The target was the penicillinase repressor from Planctomycetia.

Target sequence: MARKKPTERLAAGEINILRLLWDLGASTLSAAHAEMVRRGEQVGYTTVQTRLERLVAKNVVTKTSDRPAKYQAAIAPDDVSGPLLDLLLERVSGAVPLFAQLIQDPALTSADLAEMKRLIAEAERNREPEAPKPEKKR

Starting minibinder: SQIERLFESLAESGSLEGMKEILKEAYDVYEFFKRFGVSEENIRRVEGLIIILELIIAAMENQ

Backbone model:
């Protein structure tokens, strides 16, 4: 059977559930929802259910015959590494075309990265010297 | 030089809050890649993205 294309496009919330399933293993809907809430996510039971069922329909999660049913990731973590990078790049792609070109440039070397790190340090030092009382805060 | 002009241009085009949110997500993705042994090439790409985001944020905070 030809494998399904997993990336019709995975939304961030769907990838978060996959990451959860890789941490927990096969999980019931109730267990997955409880764990997301324990991690501080404000997400309703039916929202988690809808996301899991969409992932089943996309063949990236399988639903077991257990009672109650369990859900487990059907793709490997590395299968979402490209999509995760694409999501990050999309969020910054509207900023400047040069940014997208810079981070895709295969000519970036360790020396280039070291130079960029040095520029960050210089910018932080210019901010640090005693400009009149920056805000206290965190 | 051209690198400095690039960062100044990037700093003007984004919101500081938005870039900090993206940086937080980039660190989260980086931790995920490291934990699951994602290929070294993909890890390096995320590291490069994080460094560039840090540069943009530093430039924005300097202004």
């Amino acid at each position: 059977m030809a494998r399904k294309k997993p990336t019709e496009r995975l939304a961030a919330g769907e990838i978060n559930i996959l990451r959860l399933l890789w941490d927990l293993g096969a999980s019931t809907l109730s267990a997955a929802h409880a764990e997301m809430v324990r991690r501080g996510e404000q997400v309703g039971y039916t929202t988690v259910q809808t996301r899991l069922e969409r992932l089943v329909a996309k063949n990236v999660v399988t639903k077991t015959s257990d009672r109650p049913a369990k859900y487990q990731a059907a793709i490997a973590p590395d299968d979402v590494s490209g999509p995760l990078l694409d999501l990050l790049l999309e969020r910054v792609s509207g900023a400047v075309p040069l940014f997208a070109q810079l981070i895709q440039d295969p000519a970036l070397t360790s020396a280039d990265l070291a130079e960029m790190k040095r520029l960050i340090a210089e910018a932080e030092r210019n901010r640090e010297p005693e400009a009149p009382k920056p805000e206290k805060k965190r | 030089s051209q690198i400095e002009r690039l960062f100044e241009s990037l700093a003007e085009s984004g919101s500081l809050e938005g870039m900090k949110e993206i940086l937080k997500e980039a660190y989260d993705v980086y931790e995920f890649f490291k934990r699951f042994g994602v290929s070294e090439e993909n890890i390096r790409r995320v590291e490069g993205l994080i460094i560039i985001l840090e540069l943009i944020i530093a430039a924005m905070e300097n202004q």

All structures and binding effects described here were predicted by computer, and none is an experimental finding.

The binder was first altered by Glu4 to Thr, Ala26 to Val and Arg45 to Phe. Its predicted grip stayed about the same, so the starting design remained the baseline. Val26 lay against target Leu88 as alanine had, and Thr4 only grazed target Leu119. Phe45 kept the arginine's contact with target Leu85 and added Leu89 and Ile103, but the wider hydrophobic contact brought no net gain.

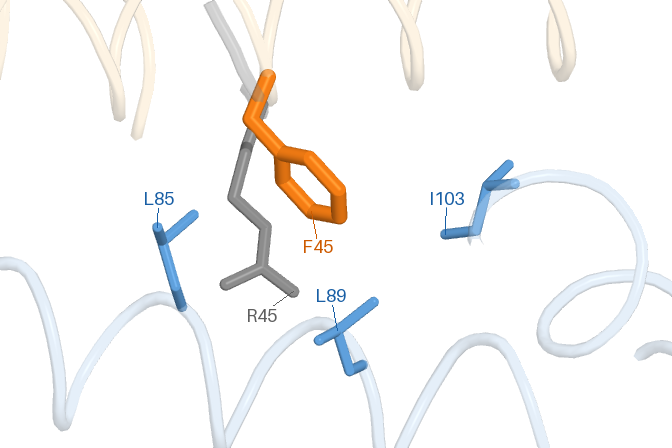
Arg45 to Phe beside target Leu85, Leu89 and Ile103, with the old side chain gray, the new one orange and target residues blue. Only one of the repeated predictions is pictured each time, with dashes for its possible hydrogen bonds; a bond that most other predictions lack is treated as absent in the text.

Next, Ile3 to Tyr, Glu25 to Tyr and Ala26 to Leu were examined. Predicted binding was greatly diminished, and the mutant was dropped. It could not be placed reliably on the target. Tyrosine could not replace Glu25's salt bridge to target Arg91, and leucine may have been too large against target Leu88, where alanine and valine had fitted.

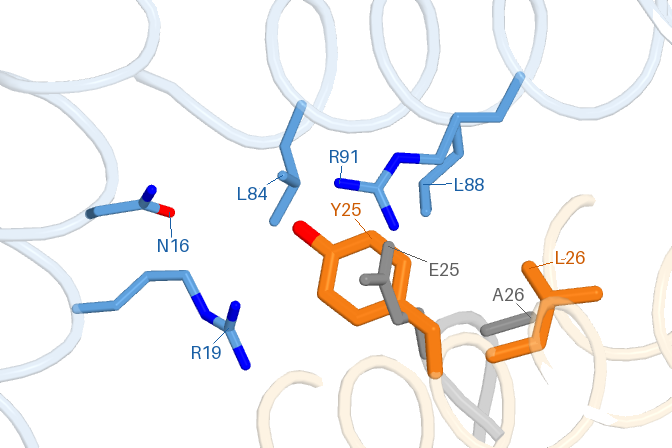
Glu25 to Tyr and Ala26 to Leu, with target Arg19, Leu84, Leu88 and Arg91.

The complex bearing Gly18 to Glu and Gly48 to Lys was predicted to be tighter, and this mutant became the baseline. Neither glycine had offered much contact. Glu18 just brushed target Ala95, while Lys48 lay along target Ile103 and Leu113 and hydrogen-bonded to the backbone of Ile103, Asp105 and Leu108. Lysine's long hydrocarbon stem and charged tip suit such a site, and replacing glycines may also have steadied the binder's helices.

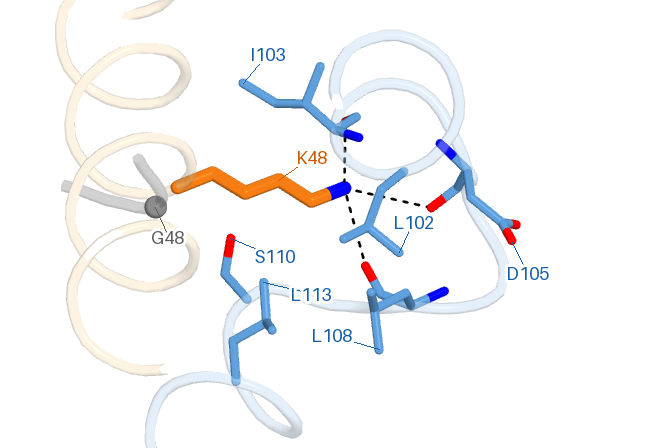
Gly48 to Lys among target Ile103, Asp105, Leu108 and Leu113.

The mutant with Phe33 to Tyr, Glu54 to His and Ala58 to Leu was a stronger binder in the model and was carried forward. Tyr33 kept the ring against target Ser81 and added hydrogen bonds to the backbone of Ser81 and Leu85. His54 traded a salt bridge with target Lys117 for contact with Ile120. Leu58 reached target Ile120, Ala123 and Glu124, where alanine had made no steady contact. Any of the three could have contributed.

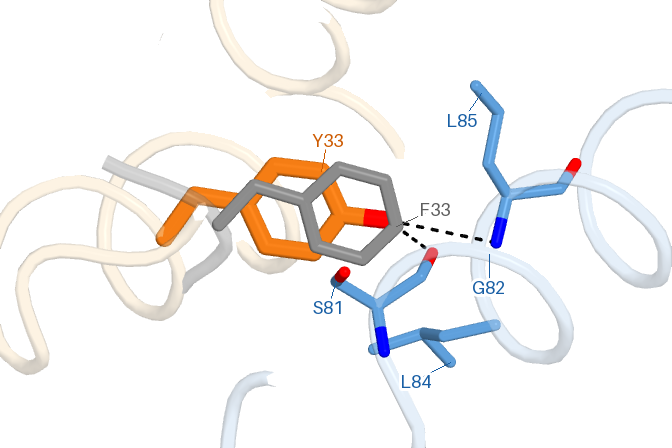
Phe33 to Tyr beside target Ser81, Gly82, Leu84 and Leu85.

The binder was then altered by Tyr33 to His and Glu47 to Asn. Its predicted grip loosened, and the baseline stood. His33 still touched and hydrogen-bonded to target Ser81 but lost the bond to the Leu85 backbone, perhaps because it was shorter. Position 47 had little contact in either form.

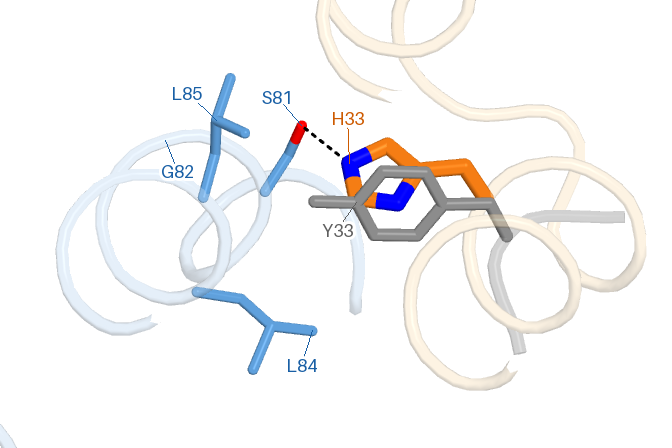
Tyr33 to His beside target Ser81, Leu84 and Leu85.

Gln2 to Arg, Phe36 to Tyr, Ser39 to Asp and Asn42 to Tyr were examined together. Computed binding was enhanced, and all four entered the baseline. Arg2 formed a salt bridge with target Asp112. Tyr36 preserved the ring's contacts with target Trp22 and Pro77 and added hydrogen bonds to Asp23. Tyr42 gave up a hydrogen bond to target Ser81 but covered both Ser81 and Gly82. Asp39 kept a backbone hydrogen bond to target Asp78, although it brought like charges close together.

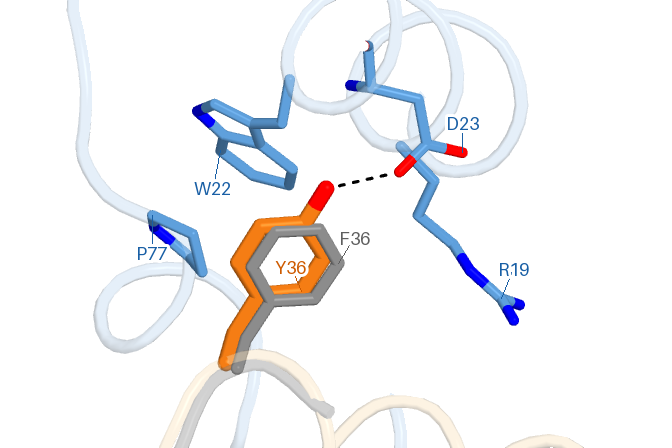
Phe36 to Tyr beside target Trp22, Asp23 and Pro77.

With Ser13 to Ile, Asp28 to Asn and Phe32 to Tyr, the modelled complex was far looser, and the mutant was discarded. Ile13 gained contact with target Val96, but neutral Asn28 lost the salt bridge to target Arg19. Phe32 had nestled among target Arg19, Trp22, Pro77, Val80 and Leu84. Tyr32 kept only Arg19 and hydrogen-bonded to Asp23, suggesting that this largely hydrophobic pocket had no place for a hydroxyl.

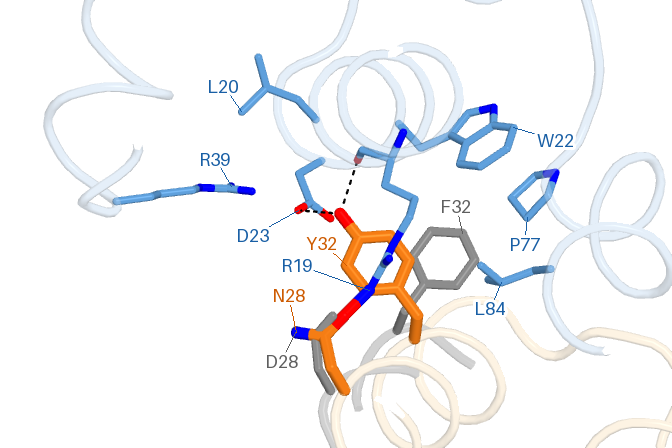
Phe32 to Tyr and Asp28 to Asn, with target Arg19, Trp22, Asp23, Pro77 and Leu84.

The mutant carrying Leu10 to Arg, Arg35 to Val, Leu49 to Met and Ile56 to Gln was a weaker predicted binder and was not kept. Arg10 left target Val96, Leu98 and Leu102 for Phe99, and its charge probably suited this nonpolar surface poorly. Val35 lost the salt bridge to target Asp23. Met49 stayed on target Leu88 and Leu89 but exchanged Phe99 for Ile103, while polar Gln56 settled against Phe99.

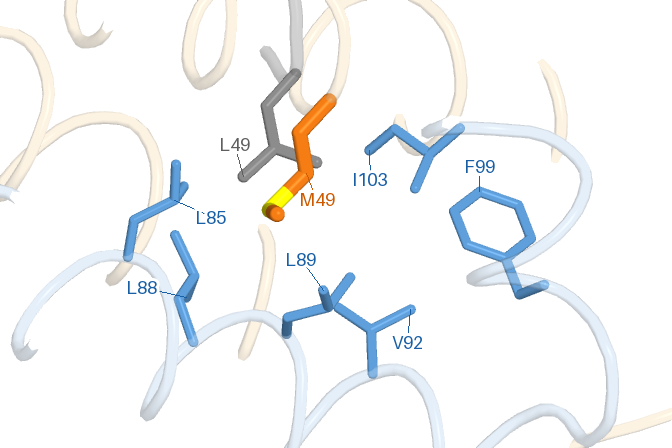
Leu49 to Met among target Leu88, Leu89, Phe99 and Ile103.

The binder was next altered by Leu10 to Met, Ile22 to Val, Val29 to Lys and Leu49 to Phe. Its predicted grip loosened sharply, leaving the baseline in place. No dependable bound structure emerged. All four original residues had rested on hydrophobic parts of the target. Lys29 was a plausible culprit, since it put a charge where valine had met target Leu84 and Leu88.

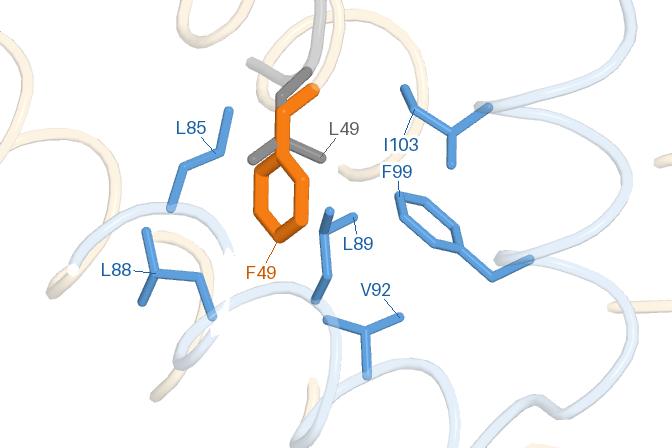
Leu49 to Phe, with target Leu88, Leu89, Val92 and Phe99.

Arg35 to Lys, Leu53 to Val and Leu58 to Val were then examined. Predicted binding was enhanced, giving a new baseline. Lys35 preserved the salt bridge to target Asp23. Val53 drew back from target Val92, and Val58 kept Ala123 but lost Ile120. Elsewhere, binder Tyr42 gained target Leu85 and binder Ile56 gained target Val96. The contacts did not clearly explain the improvement.

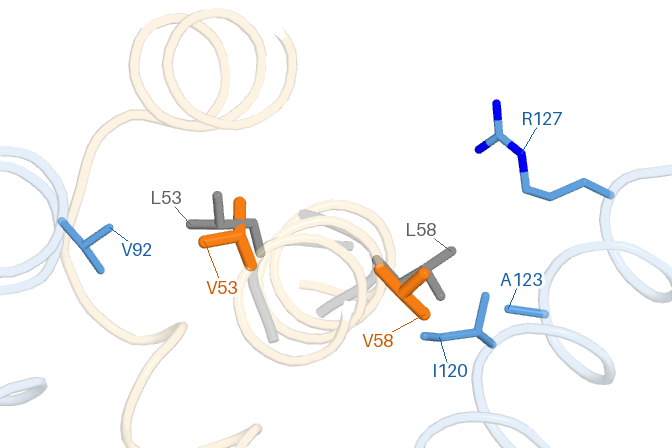
Leu58 to Val and Leu53 to Val, with target Val92, Ile120 and Ala123.

The complex bearing Ile3 to Tyr, Glu4 to Ile, Tyr36 to Thr and Glu61 to Ser was predicted to be looser, so the baseline was retained. Tyr3 gained a hydrogen bond to target Asp112 and contacts with Leu108 and Met116, but Ile4 scarcely reached target Leu119. Thr36 kept only target Pro77, losing Trp22 and Asp23, and Ser61 lost a salt bridge to target Arg127. These losses probably outweighed the gains.

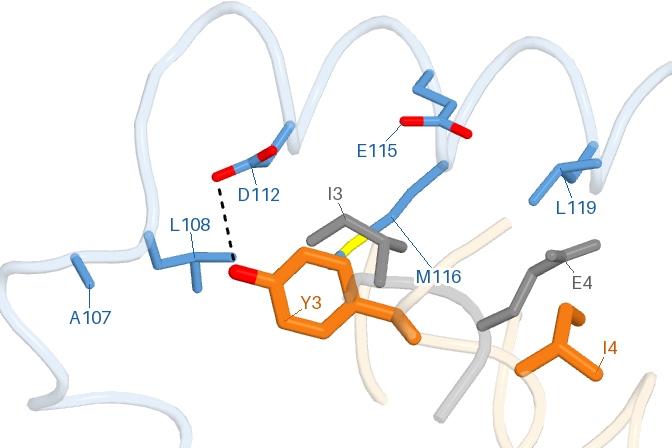
Ile3 to Tyr and Glu4 to Ile, with target Leu108, Asp112, Met116 and Leu119.

The mutant with Glu4 to Met, Ile51 to Tyr, Leu55 to Ile and Ile56 to Tyr was a weaker binder in the model and was set aside. Met4 and Ile55 kept their predecessors' partners. Tyr51 held target Lys117 but lost Met116, while Tyr56 added target Phe99 to Val96. The two bulky rings may have disturbed the fit, since binder Leu10 also lost target Ile103 and binder Leu49 lost target Leu89.

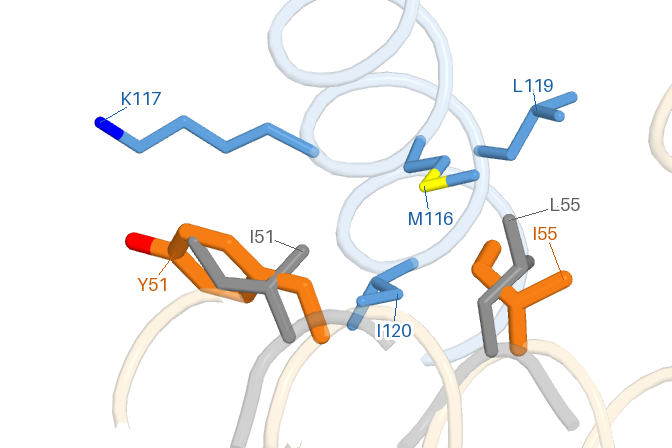
Leu55 to Ile and Ile51 to Tyr, with target Met116, Lys117, Leu119 and Ile120.

The binder was altered by Tyr33 to His, Tyr42 to Phe and Leu55 to Phe. Its computed grip became much looser, and the mutations were dropped. His33 shifted to target Pro77, abandoning the backbone bonds to Ser81 and Leu85. Phe42 lost target Gly82, while Phe55 kept target Met116, Leu119 and Ile120. This second setback involving His33 suggested that tyrosine's reach mattered.

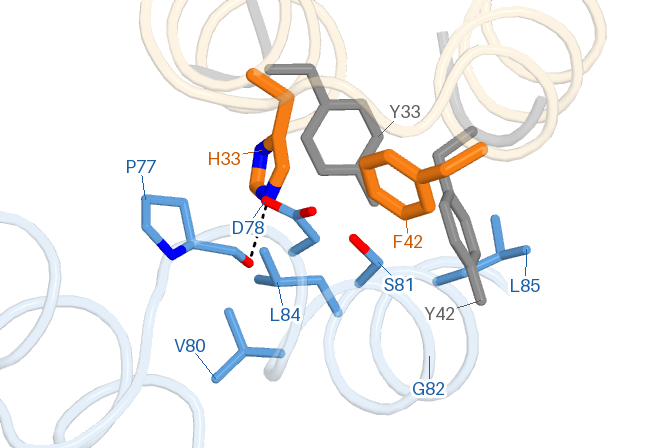
Tyr33 to His and Tyr42 to Phe, with target Pro77, Ser81, Gly82 and Leu85.

Arg2 to Leu, Glu21 to Pro, Tyr36 to Arg and Ile51 to Ala were examined next. Predicted binding was greatly diminished, and the baseline stood. The model found no convincing placement. The mutations removed the charge paired with target Asp112, the ring against Trp22 and the bulk against Met116. Proline may also have disrupted the binder's second helix.

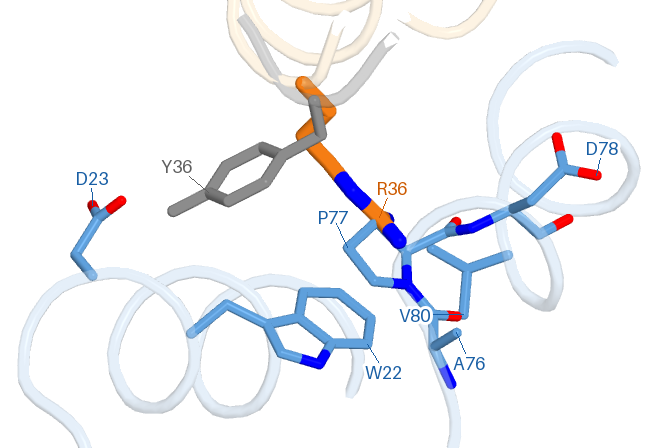
Tyr36 to Arg, laid onto the earlier design's pose, near target Trp22, Asp23 and Pro77.

With Leu10 to Gly and Ser13 to Ala, the modelled complex was looser, and neither mutation was kept. Leu10 had touched target Val96, Leu98, Leu102 and Ile103, whereas Gly10 made no steady contact. Ser13 had only skimmed the target, so the missing leucine was the likelier cause.

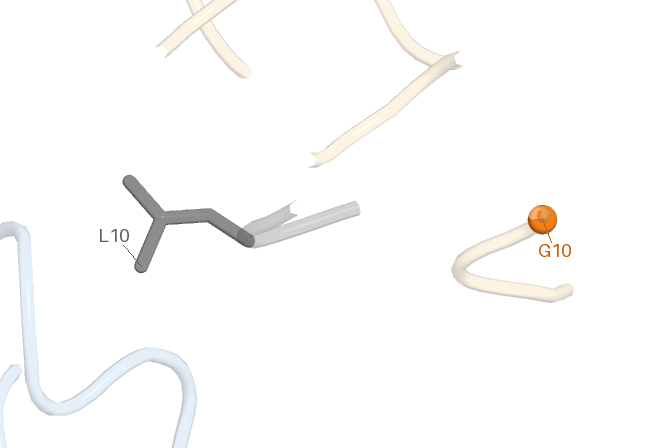
Leu10 to Gly, with the old binder laid onto the new pose and no target residue near enough to draw.

The mutant bearing Ile22 to Val and Glu61 to Trp was about equally effective in the model, so the baseline did not change. Val22 still met target Arg91 and Val92, making it an unlikely sole cause of the earlier collapse that included it. Trp61 replaced the salt bridge to target Arg127 with packing against Ala123, Glu124 and Arg127, apparently an even trade.

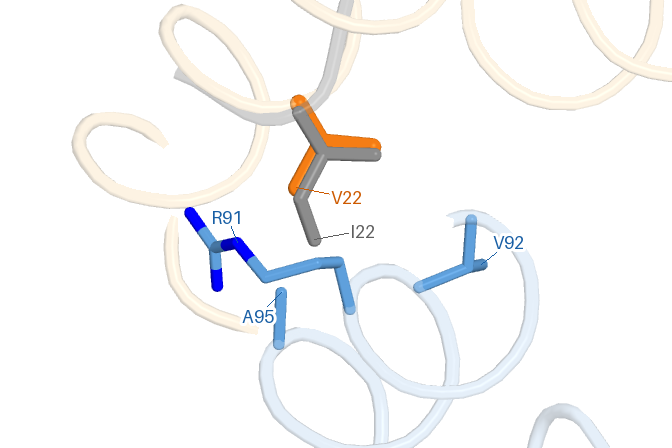
Ile22 to Val beside target Arg91, Val92 and Ala95.

The binder was then altered by Asp39 to Ser, Tyr42 to Asn, Lys48 to Gly and Met60 to Lys. Its predicted grip loosened, and the mutant was discarded. The first three mutations restored starting residues. Ser39 barely met target Asp78, Asn42 exchanged packing on target Ser81, Gly82 and Leu85 for a hydrogen bond to Ser81, and Gly48 lost target Leu108. Position 60 had little contact either way. The lost packing probably contributed.

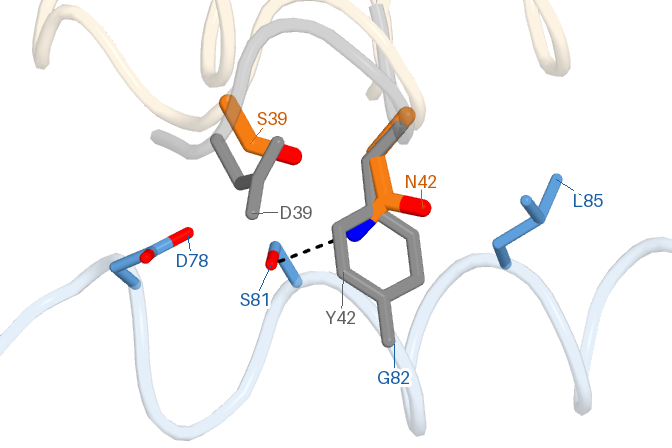
Tyr42 to Asn and Asp39 to Ser, with target Asp78, Ser81, Gly82 and Leu85.

Ile3 to Ser and Leu49 to Phe were examined together. Computed binding was diminished, and the baseline was retained. Phe49 added target Val92 and Phe99 to Leu88 and Leu89. Ser3, however, lost target Asp112 and Glu115, and binder Ser1, Arg2 and Glu4 lost their contacts too. The start of the first helix seemed to have come away, though either mutation could have been responsible.

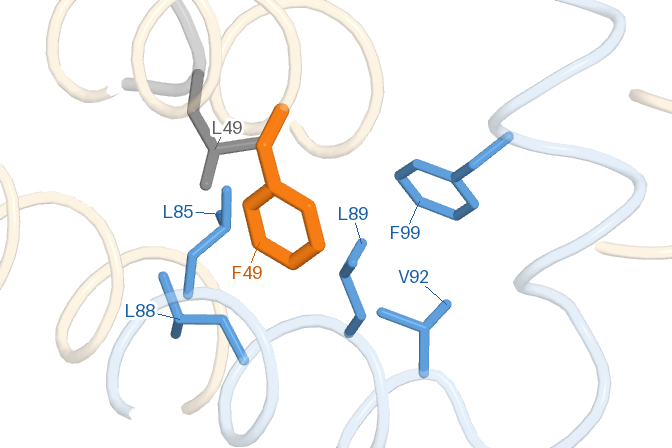
Leu49 to Phe among target Leu88, Leu89, Val92 and Phe99.

The best design was therefore the baseline established by Arg35 to Lys, Leu53 to Val and Leu58 to Val. It also carried Arg2, Glu18, Tyr33, Tyr36, Asp39, Tyr42, Lys48 and His54. It was predicted to bind far better than the starting design, and its interface was modelled with confidence.

Final sequence: SRIERLFESLAESGSLEEMKEILKEAYDVYEFYKKYGVDEEYIRRVEKLIIIVHLIIVAMENQ

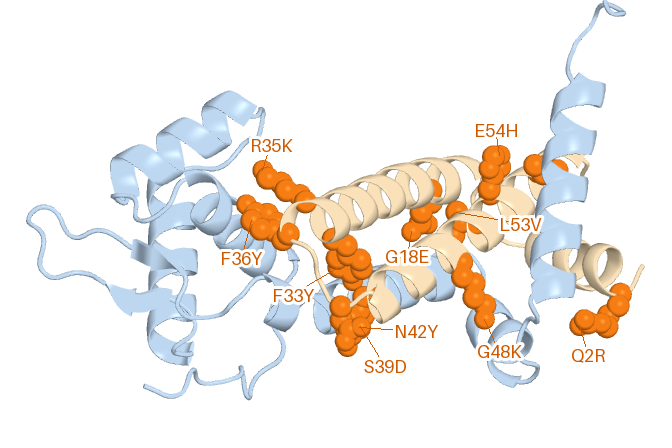
The final complex, with the target pale blue, the binder pale orange and side chains that differ from the start as orange spheres.

The predictions favored a broad hydrophobic interface, although the grouped mutations left individual contributions uncertain. Binder Leu10 covered target Val96, Leu98, Leu102 and Ile103, and binder Phe32 filled the pocket by target Trp22, Val80 and Leu84. Aliphatic residues at binder positions 22, 26, 29 and 49 lined target Leu84 to Val92, and those at 51, 52 and 55 met target Met116 and its neighbors.

Around this core, the predictions favored tyrosines at binder position 33, bonding to the target backbone, at 36, against target Trp22 and Asp23, and at 42, over target Ser81 and Gly82. Lysine suited position 48, beside target Leu108. The favored charges were positive at binder positions 2 and 35, facing target Asp112 and Asp23, and negative at 25 and 28, facing target Arg91 and Arg19.

The changes to avoid, on these predictions, were charges at binder positions 10 and 29, a hydroxyl on Phe32, histidine at 33, proline within a helix, and stripping the bulk from positions 3, 10, 36 or 48. Larger hydrophobic side chains often added contacts without improving predicted binding.